# Reading side-chain replacements in a nanobody against PhnA

The target, putative alkylphosphonate utilization operon protein PhnA: MEWAKSGMVDENAPKHVDSNGVELQHGDSVVLIKDLNVKGATFTAKRGTPVRNIRLVHDNHEQIEGKINGQSIVILTQYVKK

The starting nanobody (VHH): EVQLVESGGGVVQPGGSLRLSCAASGFTFSEYIMYWYRQAAGIERELIATIDDDGFATYVDSVKGRFTISRDNSENTMYLQMNSLRAEDTGLYYCARRRSYKSSDKYWGQGTLVTVSS

The site consists mostly of target loops. It includes a polar stretch at Ser19 and Asn20, a patch formed by Ile33, Lys34, Gln78 and Tyr79, and an acidic segment from Asp59 to Glu62. Leu76 lies on a strand.

Numbering runs sequentially along each chain and follows no antibody scheme. Every structure and binding effect described here is computed rather than measured. Each mutant is compared with the current lead, initially the starting nanobody.

## 1. Thr58 to Val

What does changing Thr58 to Val in CDR2 do?

Result: A large predicted loss. Thr58 rests against target Ser19, and the mutant has no reliable pose. Valine is similar in size but lacks the hydroxyl, so polarity may matter beside this loop.

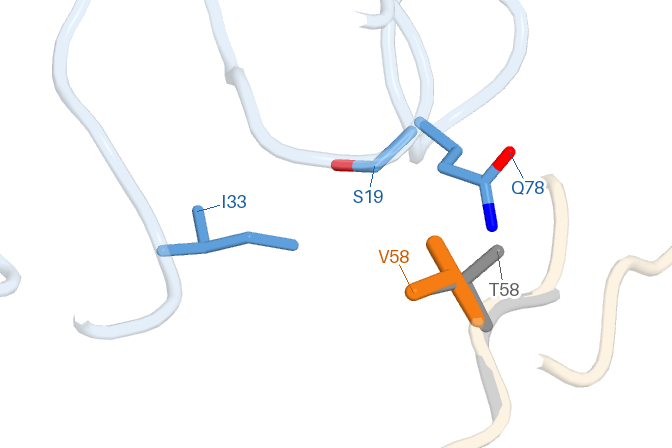
Thr58 to Val, overlaid on the lead's pose near target Ser19, Ile33 and Gln78, with the old side chain gray, the new one orange and target residues blue. Dashes in these pictures mark polar contacts in a single prediction; the text counts only contacts that most of the models share.

## 2. Asp52 to Lys

How does a charge reversal in CDR2, Asp52 to Lys, fare?

Result: The modelled interface deteriorates sharply. Asp52 forms a salt bridge with target Lys34 and a hydrogen bond to target Tyr79. The mutant cannot be placed with confidence, plausibly because the two lysines would repel each other.

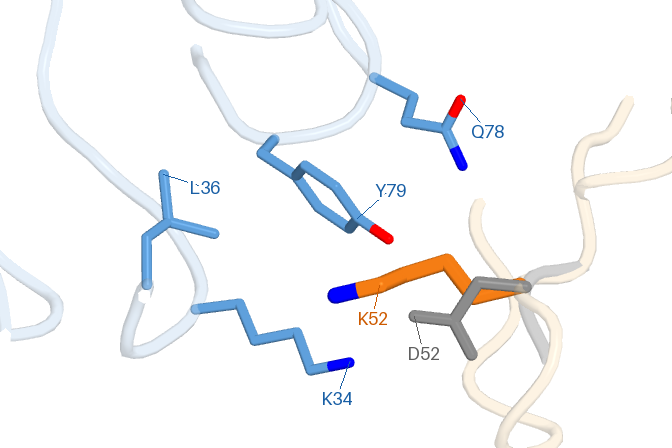
Asp52 to Lys, overlaid on the lead's pose near target Lys34, Gln78 and Tyr79.

## 3. Ala57 to Ile, Thr58 to Val, Lys102 to Tyr

What follows from Ala57 to Ile and Thr58 to Val in CDR2, with Lys102 to Tyr in CDR3?

Result: A predicted loss. Position 57 has no stable contact before or after, Val58 still meets target Ser19, and Tyr102 gains packing against target Lys39. The binder shifts, bringing its Tyr101 onto target Tyr79 but losing framework contacts with target His61, Val17 and Asn20. Those losses may outweigh the new packing, though no single replacement can be blamed.

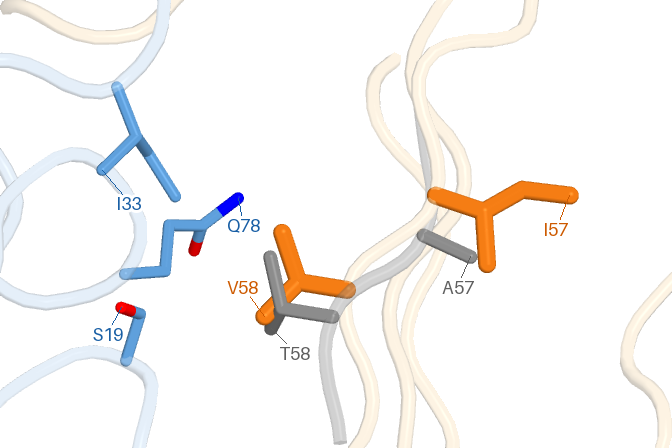
Thr58 to Val and Ala57 to Ile, with target Ser19, Ile33 and Gln78.

## 4. Asp54 to Tyr

What is the effect of Asp54 to Tyr in CDR2?

Result: By the model, this mutant is far less likely to bind. Asp54 supplies a second salt bridge to target Lys34, which neutral tyrosine cannot form. That missing charge may be why no dependable pose emerges.

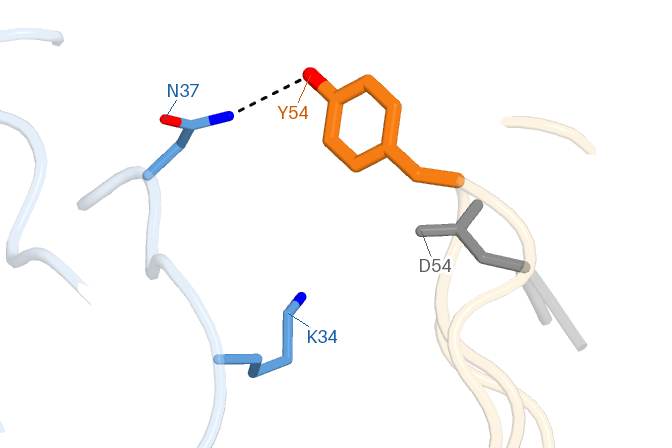
Asp54 to Tyr, with target Lys34 and Asn37.

## 5. Arg98 to Pro

How does the design respond to Arg98 to Pro in CDR3?

Result: The predicted loss is large. Arg98 lies against target Leu76, whereas the mutant's placement is uncertain. Proline removes a long, charged side chain and restricts the backbone, and either could contribute.

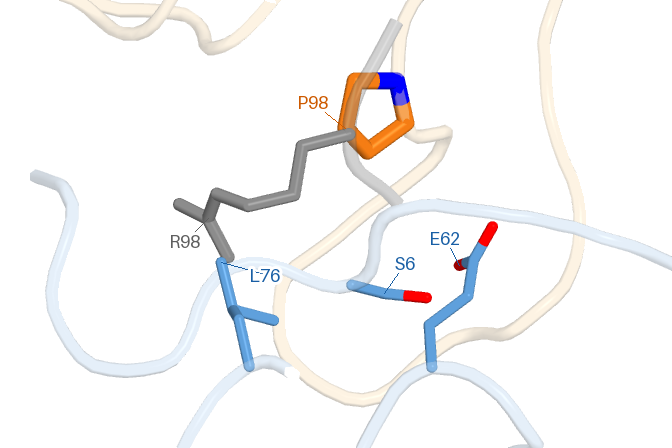
Arg98 to Pro, with target Ser6, Glu62 and Leu76.

## 6. Phe56 to Arg, Arg97 to Ser

What happens when Phe56 to Arg in CDR2 accompanies Arg97 to Ser in CDR3?

Result: The modelled interface deteriorates. Phe56 nestles against target Ile33, Lys34 and Tyr79, while Arg97 only grazes target Glu62. The mutant has no trustworthy pose. Trading an aromatic ring for a positive charge beside a lysine is a plausible cause, but the two replacements are not separated.

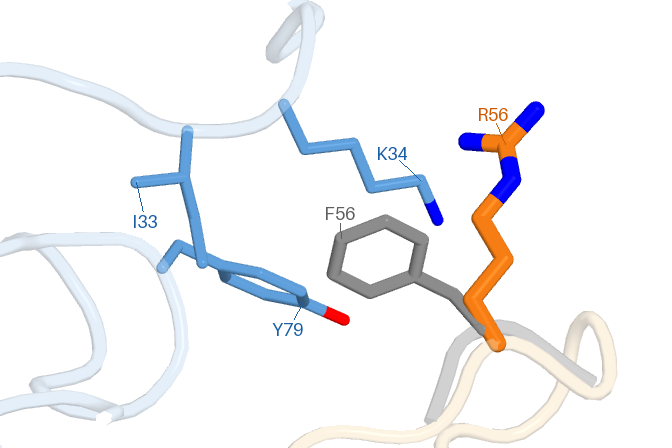
Phe56 to Arg, overlaid on the lead's pose near target Ile33, Lys34 and Tyr79.

## 7. Arg97 to Lys

What does changing Arg97 to Lys in CDR3 do?

Result: A predicted gain, and this mutant becomes the current lead. Arg97 grazes target Glu62, while Lys97 has no lasting target contact, so the effect is probably indirect.

The pose moves, and hydrogen bonds form from binder Thr50 to target Gln78, from the binder's Lys102 backbone to target Asn60, and from binder Ser104 to target His61. In exchange, binder Tyr35 and Tyr37 lose their hydrogen bonds to target Gln78 and His61, and binder Leu47 leaves target Val17.

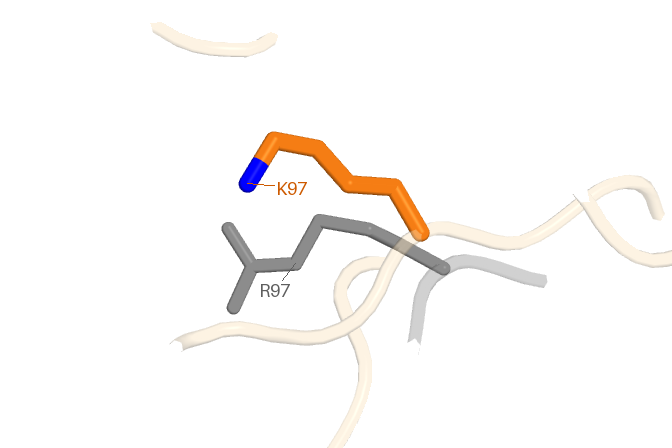
Arg97 to Lys, with no target residue near enough to be drawn.

## 8. Ile33 to Leu, Phe56 to Ile, Thr58 to Ile

How does the binder fare with Ile33 to Leu in CDR1, plus Phe56 to Ile and Thr58 to Ile in CDR2?

Result: It is much less likely to bind, by the model. In the lead, binder Ile33 meets target Gln78, Phe56 covers the patch around target Tyr79, and Thr58 meets target Ser19. No convincing pose remains. All three new residues are hydrophobic, which suggests that these contacts need more than a nonpolar surface.

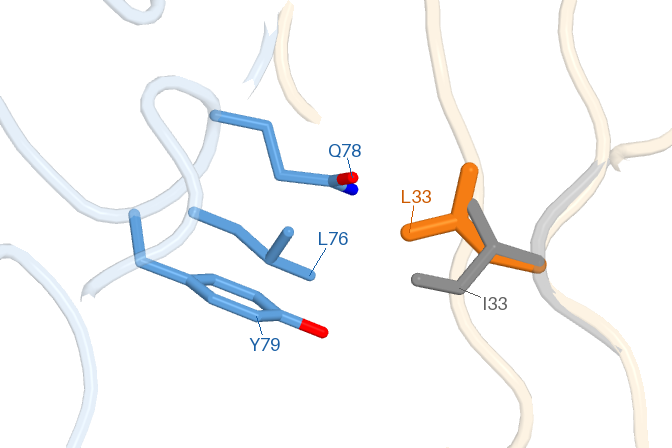
Binder Ile33 to Leu, overlaid on the lead's pose near target Leu76, Gln78 and Tyr79.

## 9. Arg98 to His, Ser104 to Asp

What comes of pairing Arg98 to His with Ser104 to Asp in CDR3?

Result: A large predicted loss. Arg98 lightly touches target Glu62 and Leu76, and Ser104 sits against target Asn60, His61 and Glu62, hydrogen bonding to the histidine. The mutant cannot be reliably positioned. Both replacements make CDR3 less positive, which probably suits this acidic segment poorly.

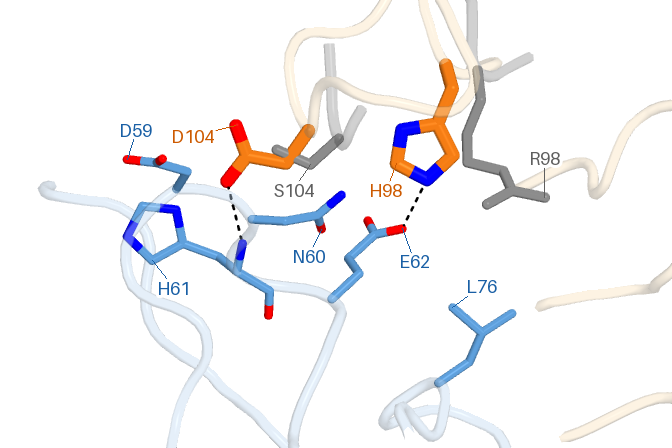
Ser104 to Asp and Arg98 to His, with target Asp59, Asn60, His61, Glu62 and Leu76.

## 10. Tyr59 to Gln, Ser104 to Tyr

What is the effect of Tyr59 to Gln in CDR2 together with Ser104 to Tyr in CDR3?

Result: The modelled interface improves, and both replacements enter the current lead. Gln59, like the tyrosine before it, only brushes target Ser19 and Asn20. Tyr104 keeps the packing against target Asn60, His61 and Glu62 without serine's hydrogen bond, and the binder's Lys102 backbone loses its bond to Asn60. These contacts do not explain the gain.

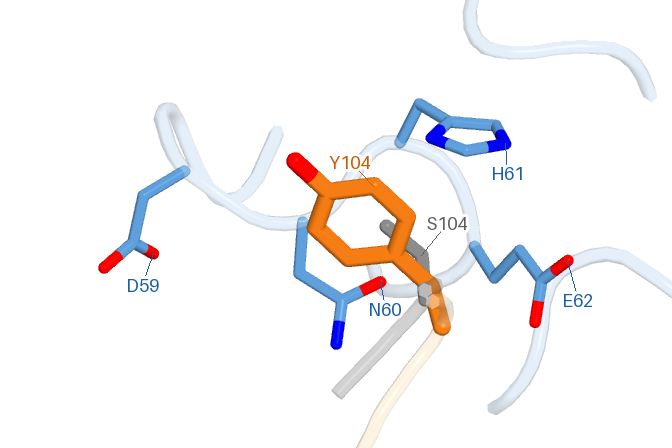
Ser104 to Tyr, with target Asp59, Asn60, His61 and Glu62.

## 11. Tyr35 to Arg, Arg98 to Asp, Tyr104 to Leu

What follows from Tyr35 to Arg in CDR1, with Arg98 to Asp and Tyr104 to Leu in CDR3?

Result: Predicted binding falls steeply. In the current lead, Arg98 forms a salt bridge with target Glu62, Tyr104 lies along the same loop, and Tyr35 skims target Glu62 and Gln78. The mutant finds no dependable pose. Asp98 might repel Glu62, although the other replacements could also be responsible.

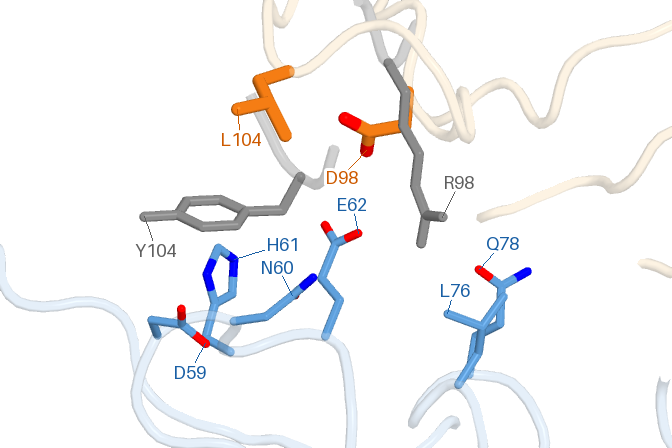
Tyr104 to Leu and Arg98 to Asp, overlaid on the lead's pose near target Asn60, His61, Glu62 and Leu76.

## 12. Ile33 to Met, Lys106 to His

How does the binder respond to Ile33 to Met in CDR1 and Lys106 to His in CDR3?

Result: The modelled interface deteriorates greatly. Binder residue 33 moves its packing from target Gln78 to Tyr79, and the salt bridge from Lys106 to target Glu62 becomes a hydrogen bond from histidine. Binder Tyr35 gains a hydrogen bond to Glu62 and binder Thr50 gains packing against Gln78. These apparently cannot make up for the lost charge pair, the altered packing, or both.

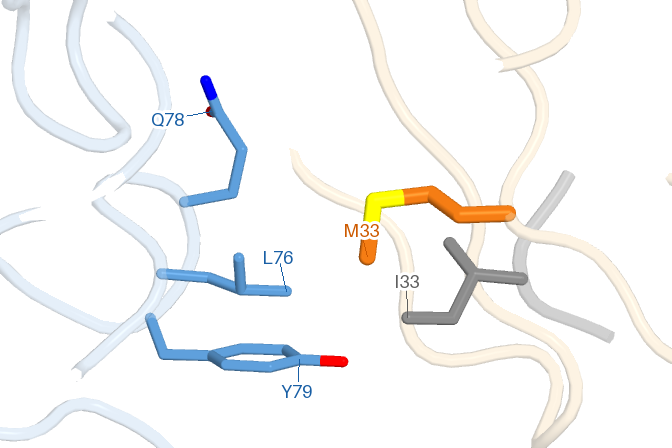
Binder Ile33 to Met, with target Leu76, Gln78 and Tyr79.

## 13. Phe29 to Ile, Arg98 to Pro, Tyr104 to Ser

What happens with Phe29 to Ile in CDR1, plus Arg98 to Pro and Tyr104 to Ser in CDR3?

Result: This mutant is less likely to bind, by the model. Neither residue at position 29 holds a target contact. Pro98 gives up the salt bridge to target Glu62, and Ser104 meets target His61 and Glu62 but not Asn60. Binder Tyr35 engages Glu62, while binder Leu47 takes over from binder Ile33 against target Gln78. Proline is a reasonable suspect, given its effect alone in mutant 5.

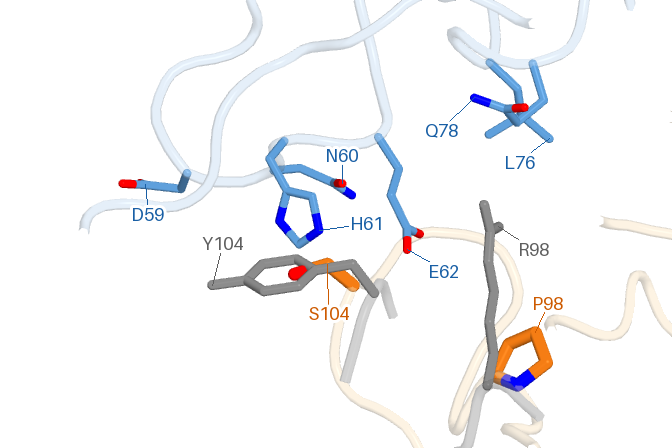
Tyr104 to Ser and Arg98 to Pro, with target Asn60, His61, Glu62 and Leu76.

## 14. Phe56 to Gly, Gln59 to Arg

What do Phe56 to Gly and Gln59 to Arg do together in CDR2?

Result: They bring a large predicted loss, with no reliable pose. Glycine has no side chain to replace the ring lying against target Ile33, Lys34 and Tyr79. Gln59 has only marginal contact with target Ser19 and Asn20, so the missing ring seems the likelier cause, though it is not tested alone.

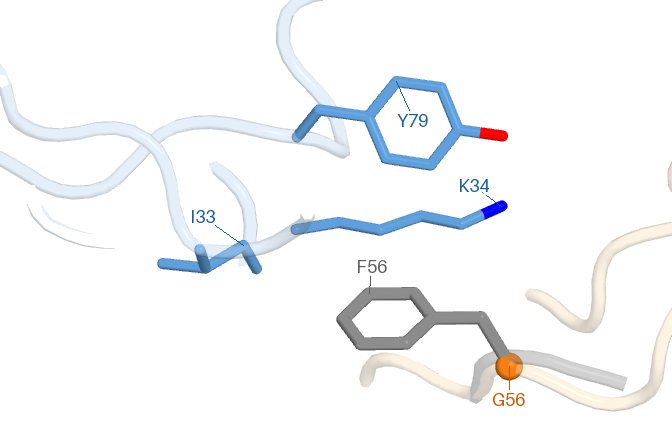
Phe56 to Gly, overlaid on the lead's pose near target Ile33, Lys34 and Tyr79.

## 15. Tyr35 to Gln, Thr50 to Ser, Phe56 to Ile

How does Tyr35 to Gln in CDR1 fare alongside Thr50 to Ser and Phe56 to Ile in CDR2?

Result: The model makes binding far less likely. Tyr35 and Thr50 both skim target Gln78, while Phe56 covers the patch around target Tyr79. All three side chains shrink, and reduced packing may be why the mutant's position is unresolved.

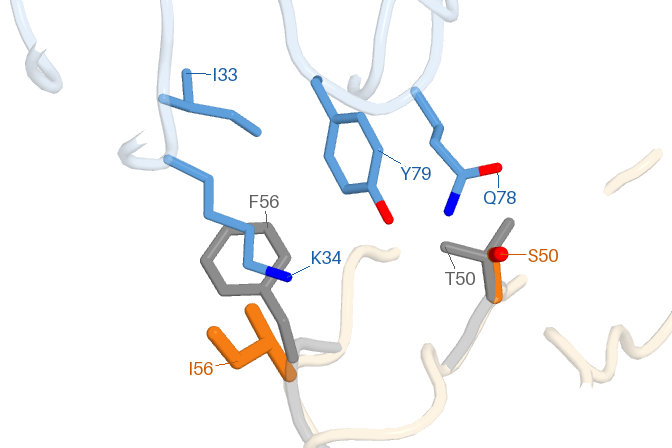
Phe56 to Ile and Thr50 to Ser, overlaid on the lead's pose near target Ile33, Lys34, Gln78 and Tyr79.

## 16. Asp52 to Tyr, Tyr104 to Asn

What comes of Asp52 to Tyr in CDR2 with Tyr104 to Asn in CDR3?

Result: A steep predicted loss, leaving no credible pose. Tyrosine cannot reproduce the salt bridge from Asp52 to target Lys34, and Asn104 offers less surface to the loop around target His61. Together with mutant 2, this suggests that position 52 needs its negative charge.

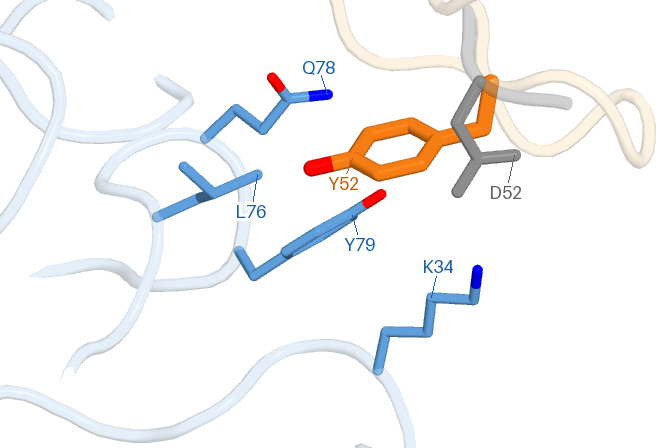
Asp52 to Tyr, overlaid on the lead's pose near target Lys34, Gln78 and Tyr79.

## 17. Tyr101 to Glu, Lys102 to Asn, Tyr104 to Ser

What follows from Tyr101 to Glu, Lys102 to Asn and Tyr104 to Ser, all in CDR3?

Result: A predicted gain, and all three pass into the current lead. Where Tyr101 has no stable contact, Glu101 forms a salt bridge with target Lys39. Position 102 goes from grazing target Asn60 to a backbone hydrogen bond with it. Ser104 keeps the packing and restores the hydrogen bond to target His61, while binder Tyr35 packs against and hydrogen bonds to target Glu62. Better polar pairing probably helps, but the credit belongs to the set.

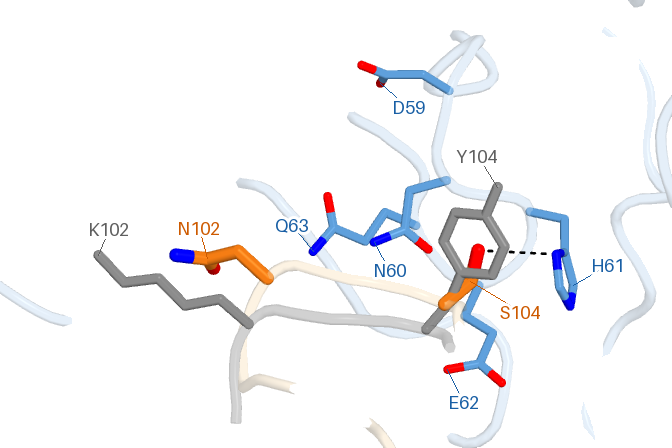
Tyr104 to Ser and Lys102 to Asn, with target Asp59, Asn60, His61, Glu62 and Gln63.

## 18. Asp54 to Tyr

What does Asp54 to Tyr in CDR2 do in this lead?

Result: The modelled interface deteriorates sharply. The salt bridge to target Lys34 disappears, and Tyr54 makes no lasting contact in its place. The agreement with mutant 4 suggests that this charge pair matters in both backgrounds.

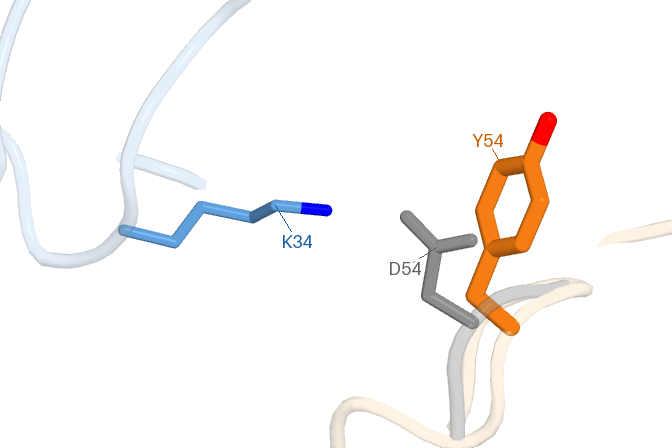
Asp54 to Tyr, with target Lys34.

## The resulting design and its interface

The best design overall is mutant 17: EVQLVESGGGVVQPGGSLRLSCAASGFTFSEYIMYWYRQAAGIERELIATIDDDGFATQVDSVKGRFTISRDNSENTMYLQMNSLRAEDTGLYYCAKRRSENSSDKYWGQGTLVTVSS

It carries Tyr59 to Gln, Arg97 to Lys, Tyr101 to Glu and Lys102 to Asn, with position 104 back at serine. Its interface is confidently modelled, and it is predicted to be far more likely to bind than the starting nanobody.

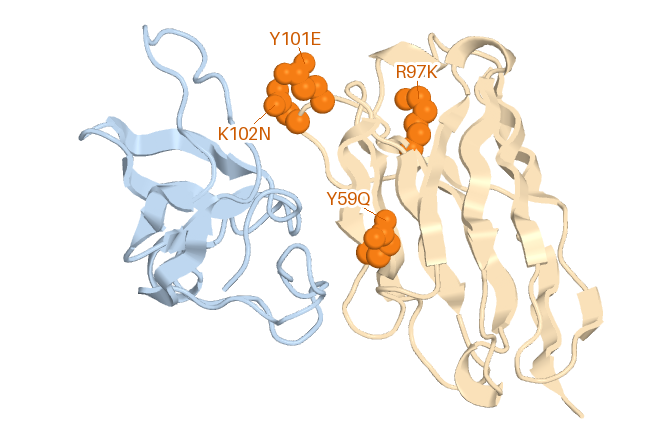
The whole final complex, with the target pale blue, the binder pale orange and side chains that differ from the start as orange spheres.

In CDR2, the predictions favor acidic Asp52 and Asp54 around target Lys34, aromatic Phe56 against target Ile33, Lys34 and Tyr79, and small, polar Thr58 beside target Ser19. Binder Ile33 and Thr50 meet target Gln78, while framework Val60, Asp61 and Lys64 hold the loop at target Asn20.

In CDR3, they favor charges matched to their neighbors: Glu101 for target Lys39 and Lys106 for target Glu62, which binder Tyr35 also engages. Asn102 and Ser104 supply hydrogen bonds to target Asn60 and His61, though tyrosine is also accommodated at 104. Lysine is preferred at 97 and arginine at 98, even though neither is a main contact in the final complex.

The predictions argue against removing either acid at 52 and 54, or placing valine at 58 or proline at 98. With less certainty, because the evidence comes from combined replacements, they also disfavor losing the ring at 56 or putting acids at 98 and 104, opposite the target's acidic loop.